# Side-chain swaps in a nanobody against an Idiomarinaceae regulator

The target is a putative transcriptional regulator from Idiomarinaceae.

Target sequence: MQNAISICKAFGDETRMQIMLMLFSAEELCVCELTAALDLSQPKISRHINILRGANLVESERRGQWMFYRIASSAPAWVDALLQSEQTQFGPALMRANERLSGMASRPSCC

Starting nanobody binder, numbered sequentially rather than by an antibody scheme: QVQLVESGGGLVRTGGSLRLSCAASGSLYDYKALKWYRQAPGLQREWIATIYLDRKNRYASSVEGRFTGSRENEETVYLYLNNLEPEDTAVYYCEVFDLEVFQSYWGQGTQVTVSS

Co-folded model of the target and the binder:
Amino acid sequence: MQNAISICKAFGDETRMQIMLMLFSAEELCVCELTAALDLSQPKISRHINILRGANLVESERRGQWMFYRIASSAPAWVDALLQSEQTQFGPALMRANERLSGMASRPSCC
Amino acid sequence: QVQLVESGGGLVRTGGSLRLSCAASGSLYDYKALKWYRQAPGLQREWIATIYLDRKNRYASSVEGRFTGSRENEETVYLYLNNLEPEDTAVYYCEVFDLEVFQSYWGQGTQVTVSS
């Protein structure tokens, strides 16, 4: 069970909002994709992911040696609606994230 | 790049039903989800449904219980619109996200008009 205060506290960070917007668009991403897209270190991304997981906004799935993240299936539908409404304001940041991912010289079809 | 074409829109009376189709030029199994949106005149595009390959679909609260999505095959997804109301009048779009180039692909939309 999630409450709105806990969710709003988790969204109260620009990096965490960007992570959620990317997951809304891409449905799932691994840590290396998030670090490349946001141009942040893996420890910083992992810390933000853990905060989002603690708020039950993000869930993880291990596939072999890779960890994939997605918006939690238990997240209320208003989270998806909020993310959709925020895409325009974060449009330039999301475009920059795409540019960084496209420029990854060693990006495989998966991490 | 996949091309998407929505169809199945039209004019219906309040309480009526429609089945929308999103047809792709290639396999939709290459995408984790297909999203449905709608846009009424003068309003911003509204997310209404996410149709997943491998988990339970999600719906906006405004349509939950009335709209149901399903996959027909690897190239076609349906959205069943039931108990339609005038407030459901909009152009309906489907969208997929290409993770390899980090880009959305959209259809041109299909008009749904619900008369009283």

All structures and outcomes here come from a prediction model, and real binding may differ.

## K35→P/F102→M

In the starting design, our baseline, binder K35 touches target F24, hydrogen-bonds to its backbone and forms a salt bridge with E27. Binder F102 contacts target M22, N98 and L101. Is predicted binding worse or better with K35→P/F102→M?

Far worse, with no reliable pose. Proline cannot replace lysine's charge and methionine lacks a ring, but either swap could be responsible.

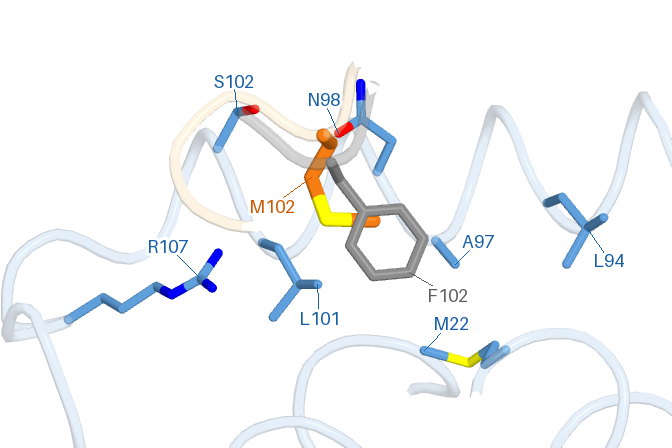
F102→M overlaid on the baseline pose near target M22, N98 and L101, with the old side chain gray, the new one orange and target residues blue. Throughout, dashed lines are the polar contacts of just the one model drawn; the text follows the consensus of the predictions, so the two can differ.

## R55→I

Binder R55, in CDR2, lies against the like-charged target R70 and hydrogen-bonds to the I71 backbone. Is R55→I favourable or unfavourable for modelled binding?

Unfavourable. The binder docks differently, with isoleucine only grazing target F24, S25 and E27. Arginine's hydrogen bond may outweigh the nearby repulsion.

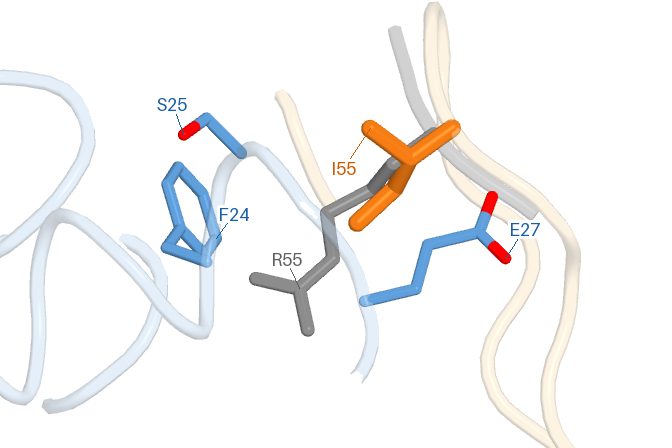
R55→I near target F24, S25 and E27, with the old binder overlaid on the variant's pose.

## R58→V/F102→Y

Binder R58 hydrogen-bonds to the target backbone at S73, A75 and P76 and pairs with D80. Binder F102 meets target M22, N98 and L101. Does R58→V/F102→Y raise, lower or preserve predicted binding?

It lowers it sharply, leaving the pose uncertain. Valine cannot reproduce arginine's polar network, though the tyrosine may also contribute.

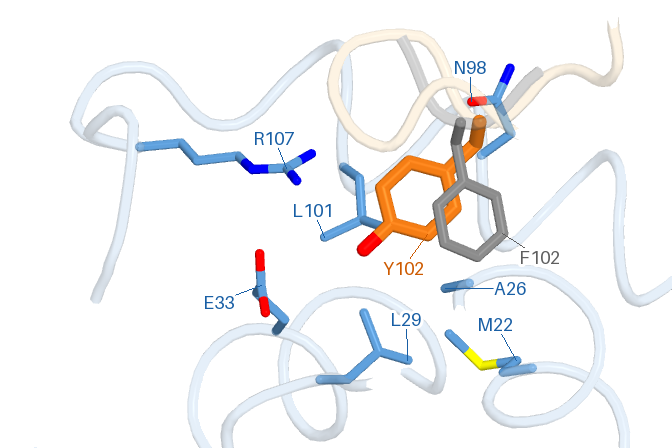
F102→Y overlaid on the baseline pose near target M22, N98 and L101.

## Y52→N

Binder Y52, in CDR2, just brushes target E27. Does the Y52→N variant gain or lose predicted affinity?

It loses affinity, and the model cannot place it reliably. So faint a contact hardly explains this; perhaps the ring supports the binder's own loop.

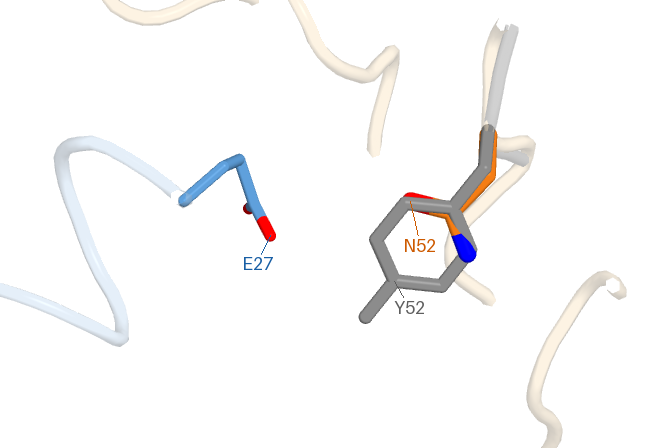
Y52→N overlaid on the baseline pose beside target E27.

## K35→R/R55→L

Binder K35 engages target F24 and E27, while binder R55 meets target R70 and I71. Is computed binding worse or better with K35→R/R55→L?

Worse, without a dependable pose. Arginine keeps the charge at 35 but adds bulk, and leucine gives up side-chain hydrogen bonding at 55. Their effects cannot be separated.

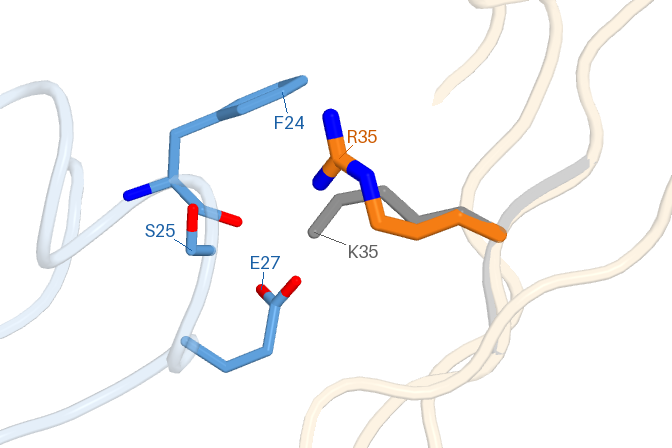
K35→R overlaid on the baseline pose near target F24, S25 and E27.

## F97→L

Binder F97, in CDR3, rests against target S25 and A26. Is F97→L favourable or unfavourable for predicted binding?

Unfavourable, and no convincing pose emerges. Leucine is also hydrophobic, so the ring's size and flat shape probably matter.

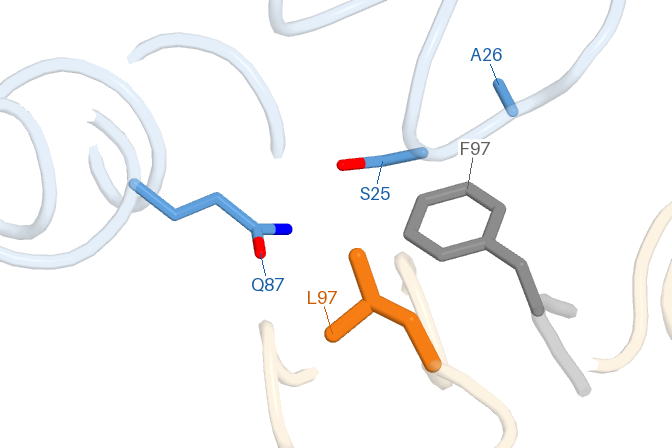
F97→L near target S25, A26 and Q87.

## K32→H

Binder K32, in CDR1, lies along target E27 and E28, forming a salt bridge with E28 close to the positive R63. Does K32→H raise, lower or preserve modelled binding?

It lowers it. The pose changes, placing histidine against target F24 and Q84. Shorter and mostly uncharged, histidine probably cannot sustain the salt bridge.

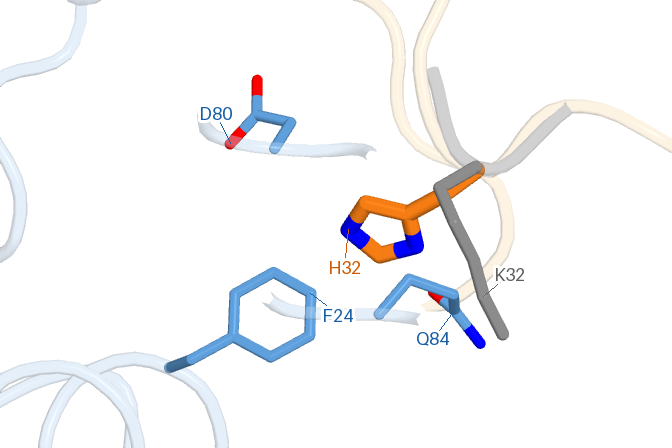
K32→H near target F24, D80 and Q84, with the old binder overlaid on the variant's pose.

## L99→Y

Binder L99, in CDR3, hydrogen-bonds through its backbone to target R107. Does the L99→Y variant gain or lose predicted affinity?

Neither; it stays about level, and the baseline stands. Tyrosine keeps that bond, touches target A26, L29 and E33, and hydrogen-bonds to E33. Binder F102 also reaches target R107. There is apparently room here, but extra contacts need not bring a gain.

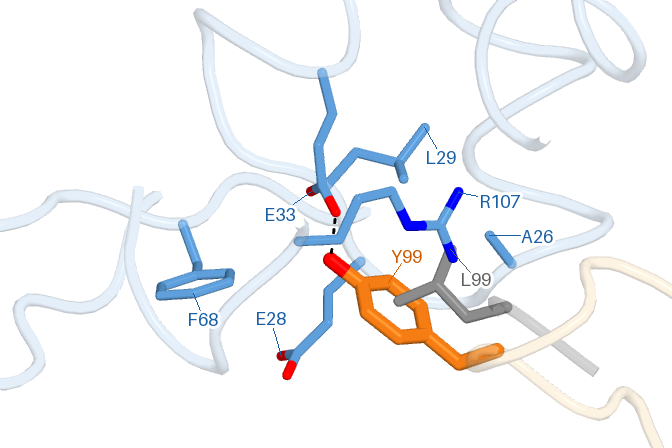
L99→Y near target A26, L29, E33 and R107.

## T50→K/R55→Y

Binder T50, in CDR2, skims target E27, and binder R55 contacts target R70 and I71. Is predicted binding worse or better with T50→K/R55→Y?

Worse, with the docking unresolved. Lysine might crowd position 50, or tyrosine might replace arginine poorly; this trial cannot say which.

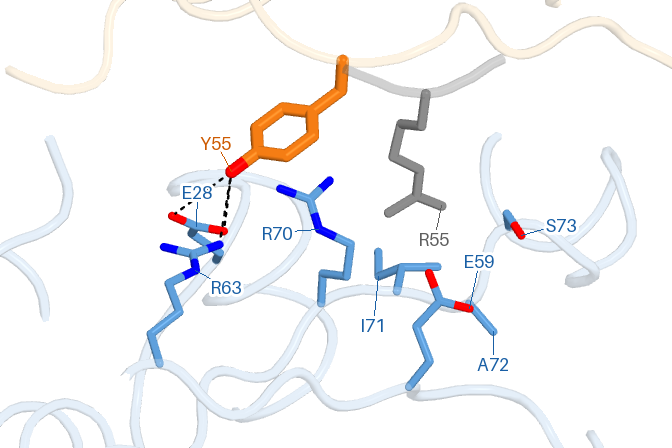
R55→Y near target E59, R70, I71 and S73.

## F97→Y

The ring of binder F97 sits against target S25 and A26. Is F97→Y favourable or unfavourable for computed binding?

Favourable, and this becomes the baseline. Tyrosine keeps both contacts and adds a hydrogen bond to target N98, while binder F102 trades target M22 for S102. The likely advantage is a hydroxyl that finds a partner without sacrificing the ring.

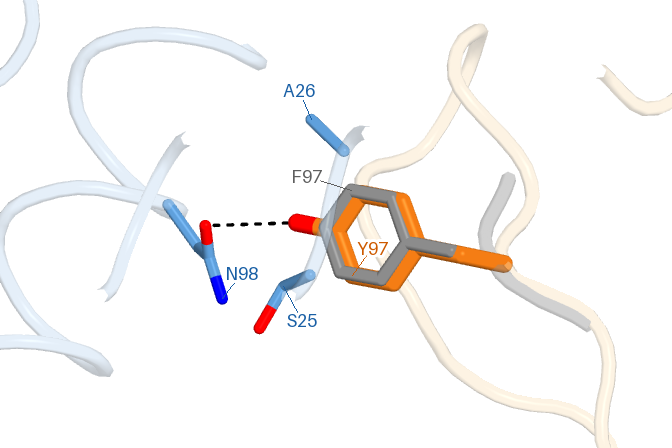
F97→Y near target S25, A26 and N98.

## R58→I/F102→Y

Binder R58 bonds to the target's S73–P76 loop and D80. Binder F102 now touches target N98, L101 and S102. Does R58→I/F102→Y raise, lower or preserve predicted binding?

It lowers it. Isoleucine merely touches target D80, and binder W47 loses target A77. Tyrosine hydrogen-bonds to target E33 and contacts L101 and R107. Losing arginine's network is a plausible cause, although neither swap is isolated.

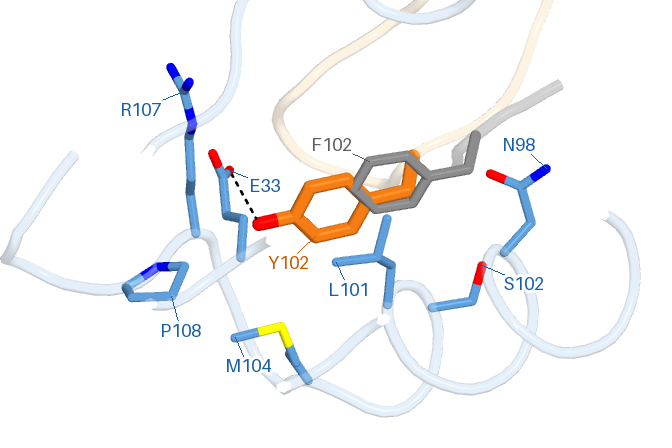
F102→Y near target E33, L101 and R107.

## E100→K/V101→T

In CDR3, binder E100 has no lasting target contact, and the backbone of binder V101 hydrogen-bonds to target S102. Does the E100→K/V101→T variant gain or lose predicted affinity?

It gains affinity, and both swaps enter the baseline. Lysine finds no steady partner, threonine only brushes target S102, and binder Y97 settles against target N98. These contacts explain little. Altered charge or loop shape might help, but neither swap can be credited alone.

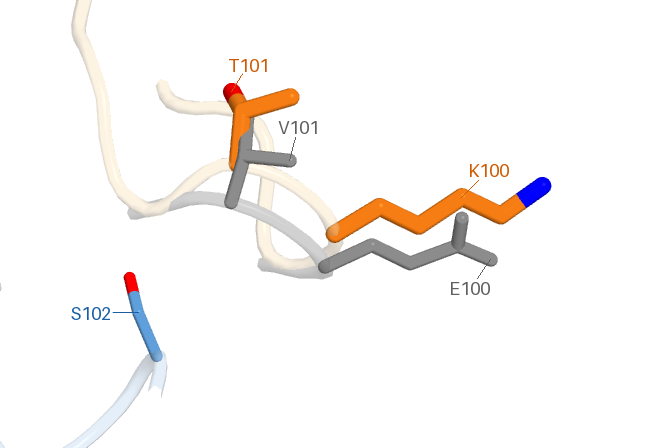
E100→K/V101→T with target S102.

## L99→R

In the current baseline, binder L99 touches target A26. Is modelled binding worse or better with L99→R?

Better, so arginine is carried forward. It forms a salt bridge with target E33 and hydrogen-bonds to the E28 backbone, despite the positive R107 nearby. Tyrosine also reached E33 without a gain, suggesting that charge makes the difference.

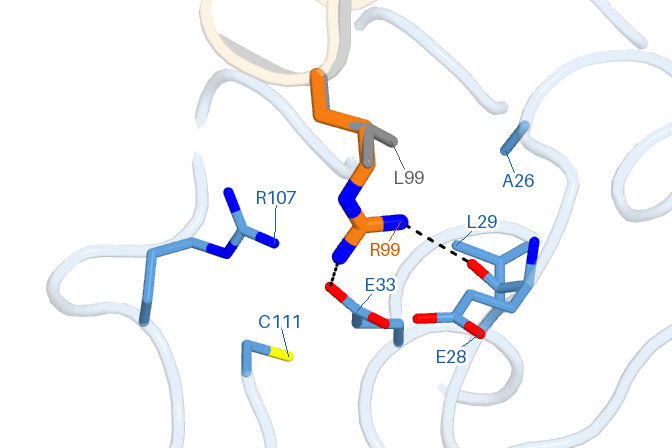
L99→R near target A26, E28, E33 and R107.

## R58→W

Binder R58 still links target D80 with the backbone of S73, A75 and P76. Is R58→W favourable or unfavourable for predicted binding?

Strongly unfavourable, with no trustworthy pose. This lone swap supports what the valine and isoleucine variants suggested: the site seems to need arginine's charge and multiple hydrogen-bond donors.

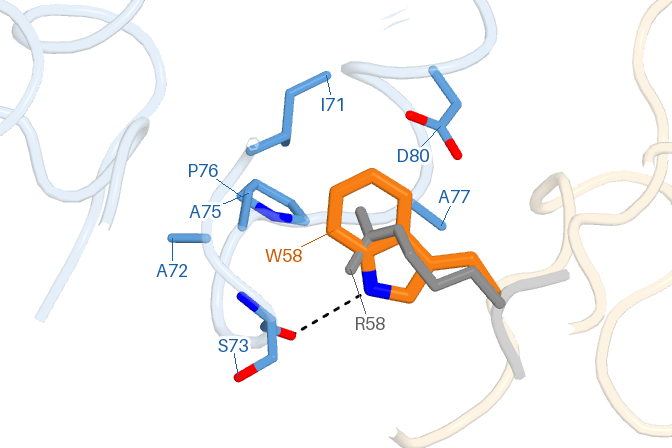
R58→W near target S73, A75, P76 and D80.

## T50→N

Binder T50 makes only glancing contact with target E27. Does T50→N raise, lower or preserve computed binding?

It lowers it. Asparagine grazes target E27 and D80, which does not explain the loss. Threonine's branched shape may suit the binder's own structure better.

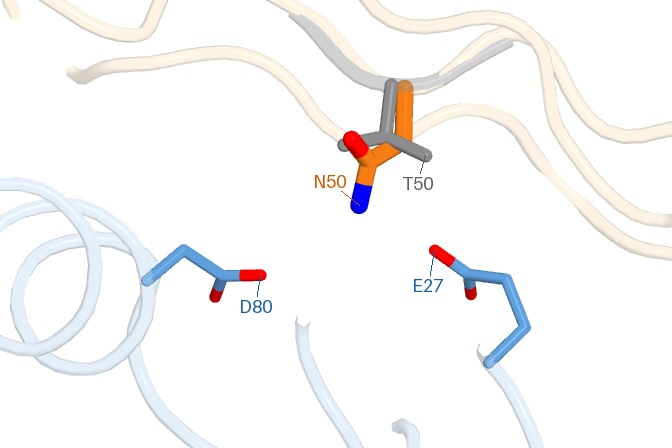
T50→N near target E27 and D80.

## K32→T

Binder K32 retains its contact with target E27 and its salt bridge to E28. Does the K32→T variant gain or lose predicted affinity?

It loses affinity. Threonine scarcely reaches either glutamate. As with histidine, lysine's length and charge are probably missed.

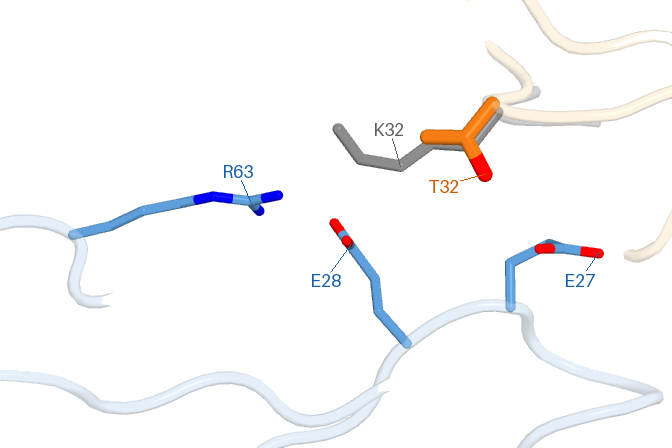
K32→T near target E27, E28 and R63.

## R55→H

Besides contacting target R70 and I71, binder R55 now pairs with target E59 and hydrogen-bonds to S73. Is predicted binding worse or better with R55→H?

Worse. Histidine holds no steady target contact. Binder Y52 and D54 pick up target R70, and binder R58 bonds to the target's A72 backbone, while binder W47 loses target A77. These rearrangements apparently cannot replace arginine's long polar reach.

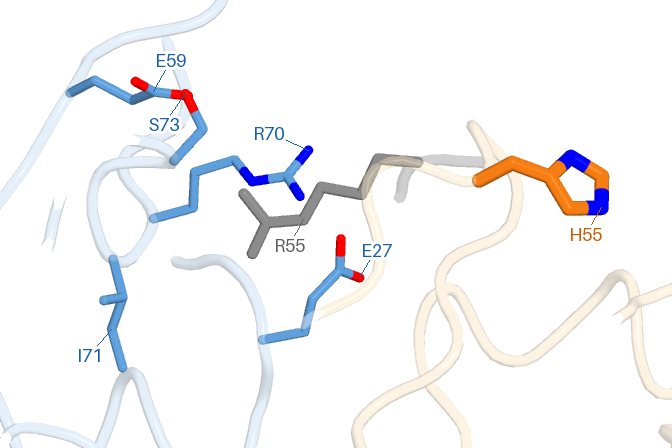
R55→H near target E59, R70, I71 and S73.

## Y97→L/R99→S

Binder Y97 touches target S25 and A26 and hydrogen-bonds to N98. Binder R99 engages target E33 and the E28 backbone. Is Y97→L/R99→S favourable or unfavourable for modelled binding?

Strongly unfavourable. Leucine keeps only target S25, and serine makes just a backbone hydrogen bond to target R107. Binder F102 exchanges target S102 for A26. Losing the ring and the salt bridge probably both hurt, in unknown shares.

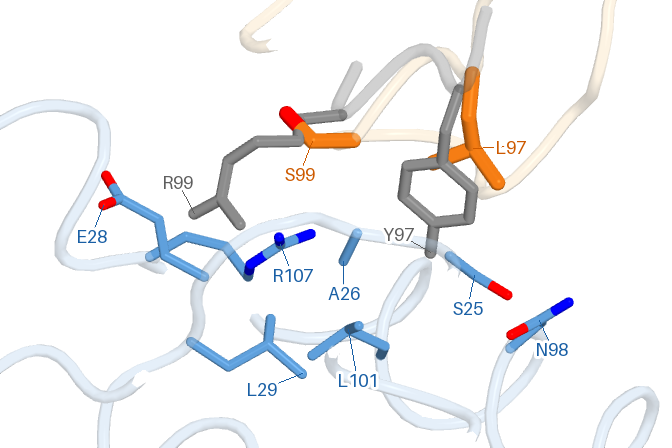
Y97→L/R99→S near target S25, A26, E28, N98 and R107.

## Y52→F

Binder Y52 remains in faint contact with target E27. Does Y52→F raise, lower or preserve predicted binding?

It roughly preserves it, and the baseline keeps tyrosine. Phenylalanine leans against target E27. Given the loss with asparagine, the ring seems to matter more than the hydroxyl.

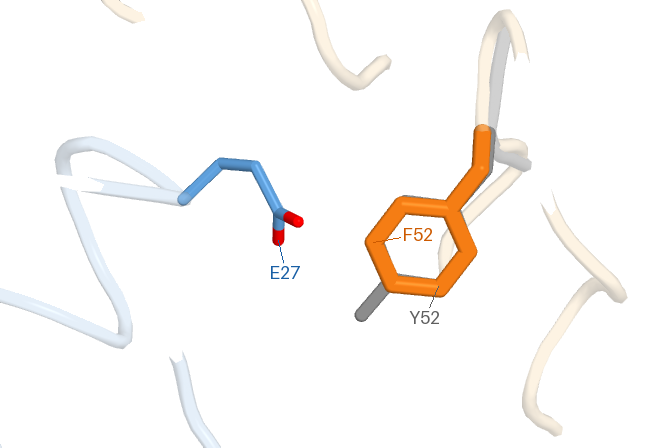
Y52→F beside target E27.

## The overall best design

The best design carries F97→Y/L99→R/E100→K/V101→T, all in CDR3. It is predicted to bind far better than the start, with a confidently modelled interface.

Final sequence: QVQLVESGGGLVRTGGSLRLSCAASGSLYDYKALKWYRQAPGLQREWIATIYLDRKNRYASSVEGRFTGSRENEETVYLYLNNLEPEDTAVYYCEVYDRKTFQSYWGQGTQVTVSS

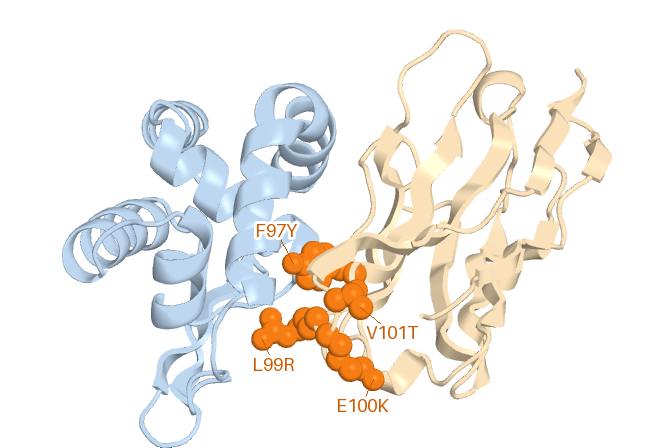
The final complex, with the target pale blue, the binder pale orange and the side chains that differ from the start as orange spheres.

## What this target wants from a binder

The predictions favour long, positive side chains facing the target's acidic residues: binder K32 at target E28, R55 at E59, R58 at D80 and R99 at E33. The three arginines also hydrogen-bond to the target backbone, and a nearby like charge appears tolerable. Binder K35 pairs similarly with target E27, though it was never swapped alone.

They also favour rings: tyrosine at binder 97, covering target S25 and A26 while bonding to N98, and tyrosine or phenylalanine at binder 52. Binder F102, against target N98, L101, S102 and R107, was changed only in combination. Binder A33 at target E27, and framework residues Y37, R45 and W47 around target Q84, complete the interface but are untested. Binder K100 and T101 are supported only as a pair.

The predictions argue against neutral replacements at binder 32, 55 and 58, against removing the rings at 52 and 97, and against assuming that a lightly contacting residue such as binder T50 is free to change.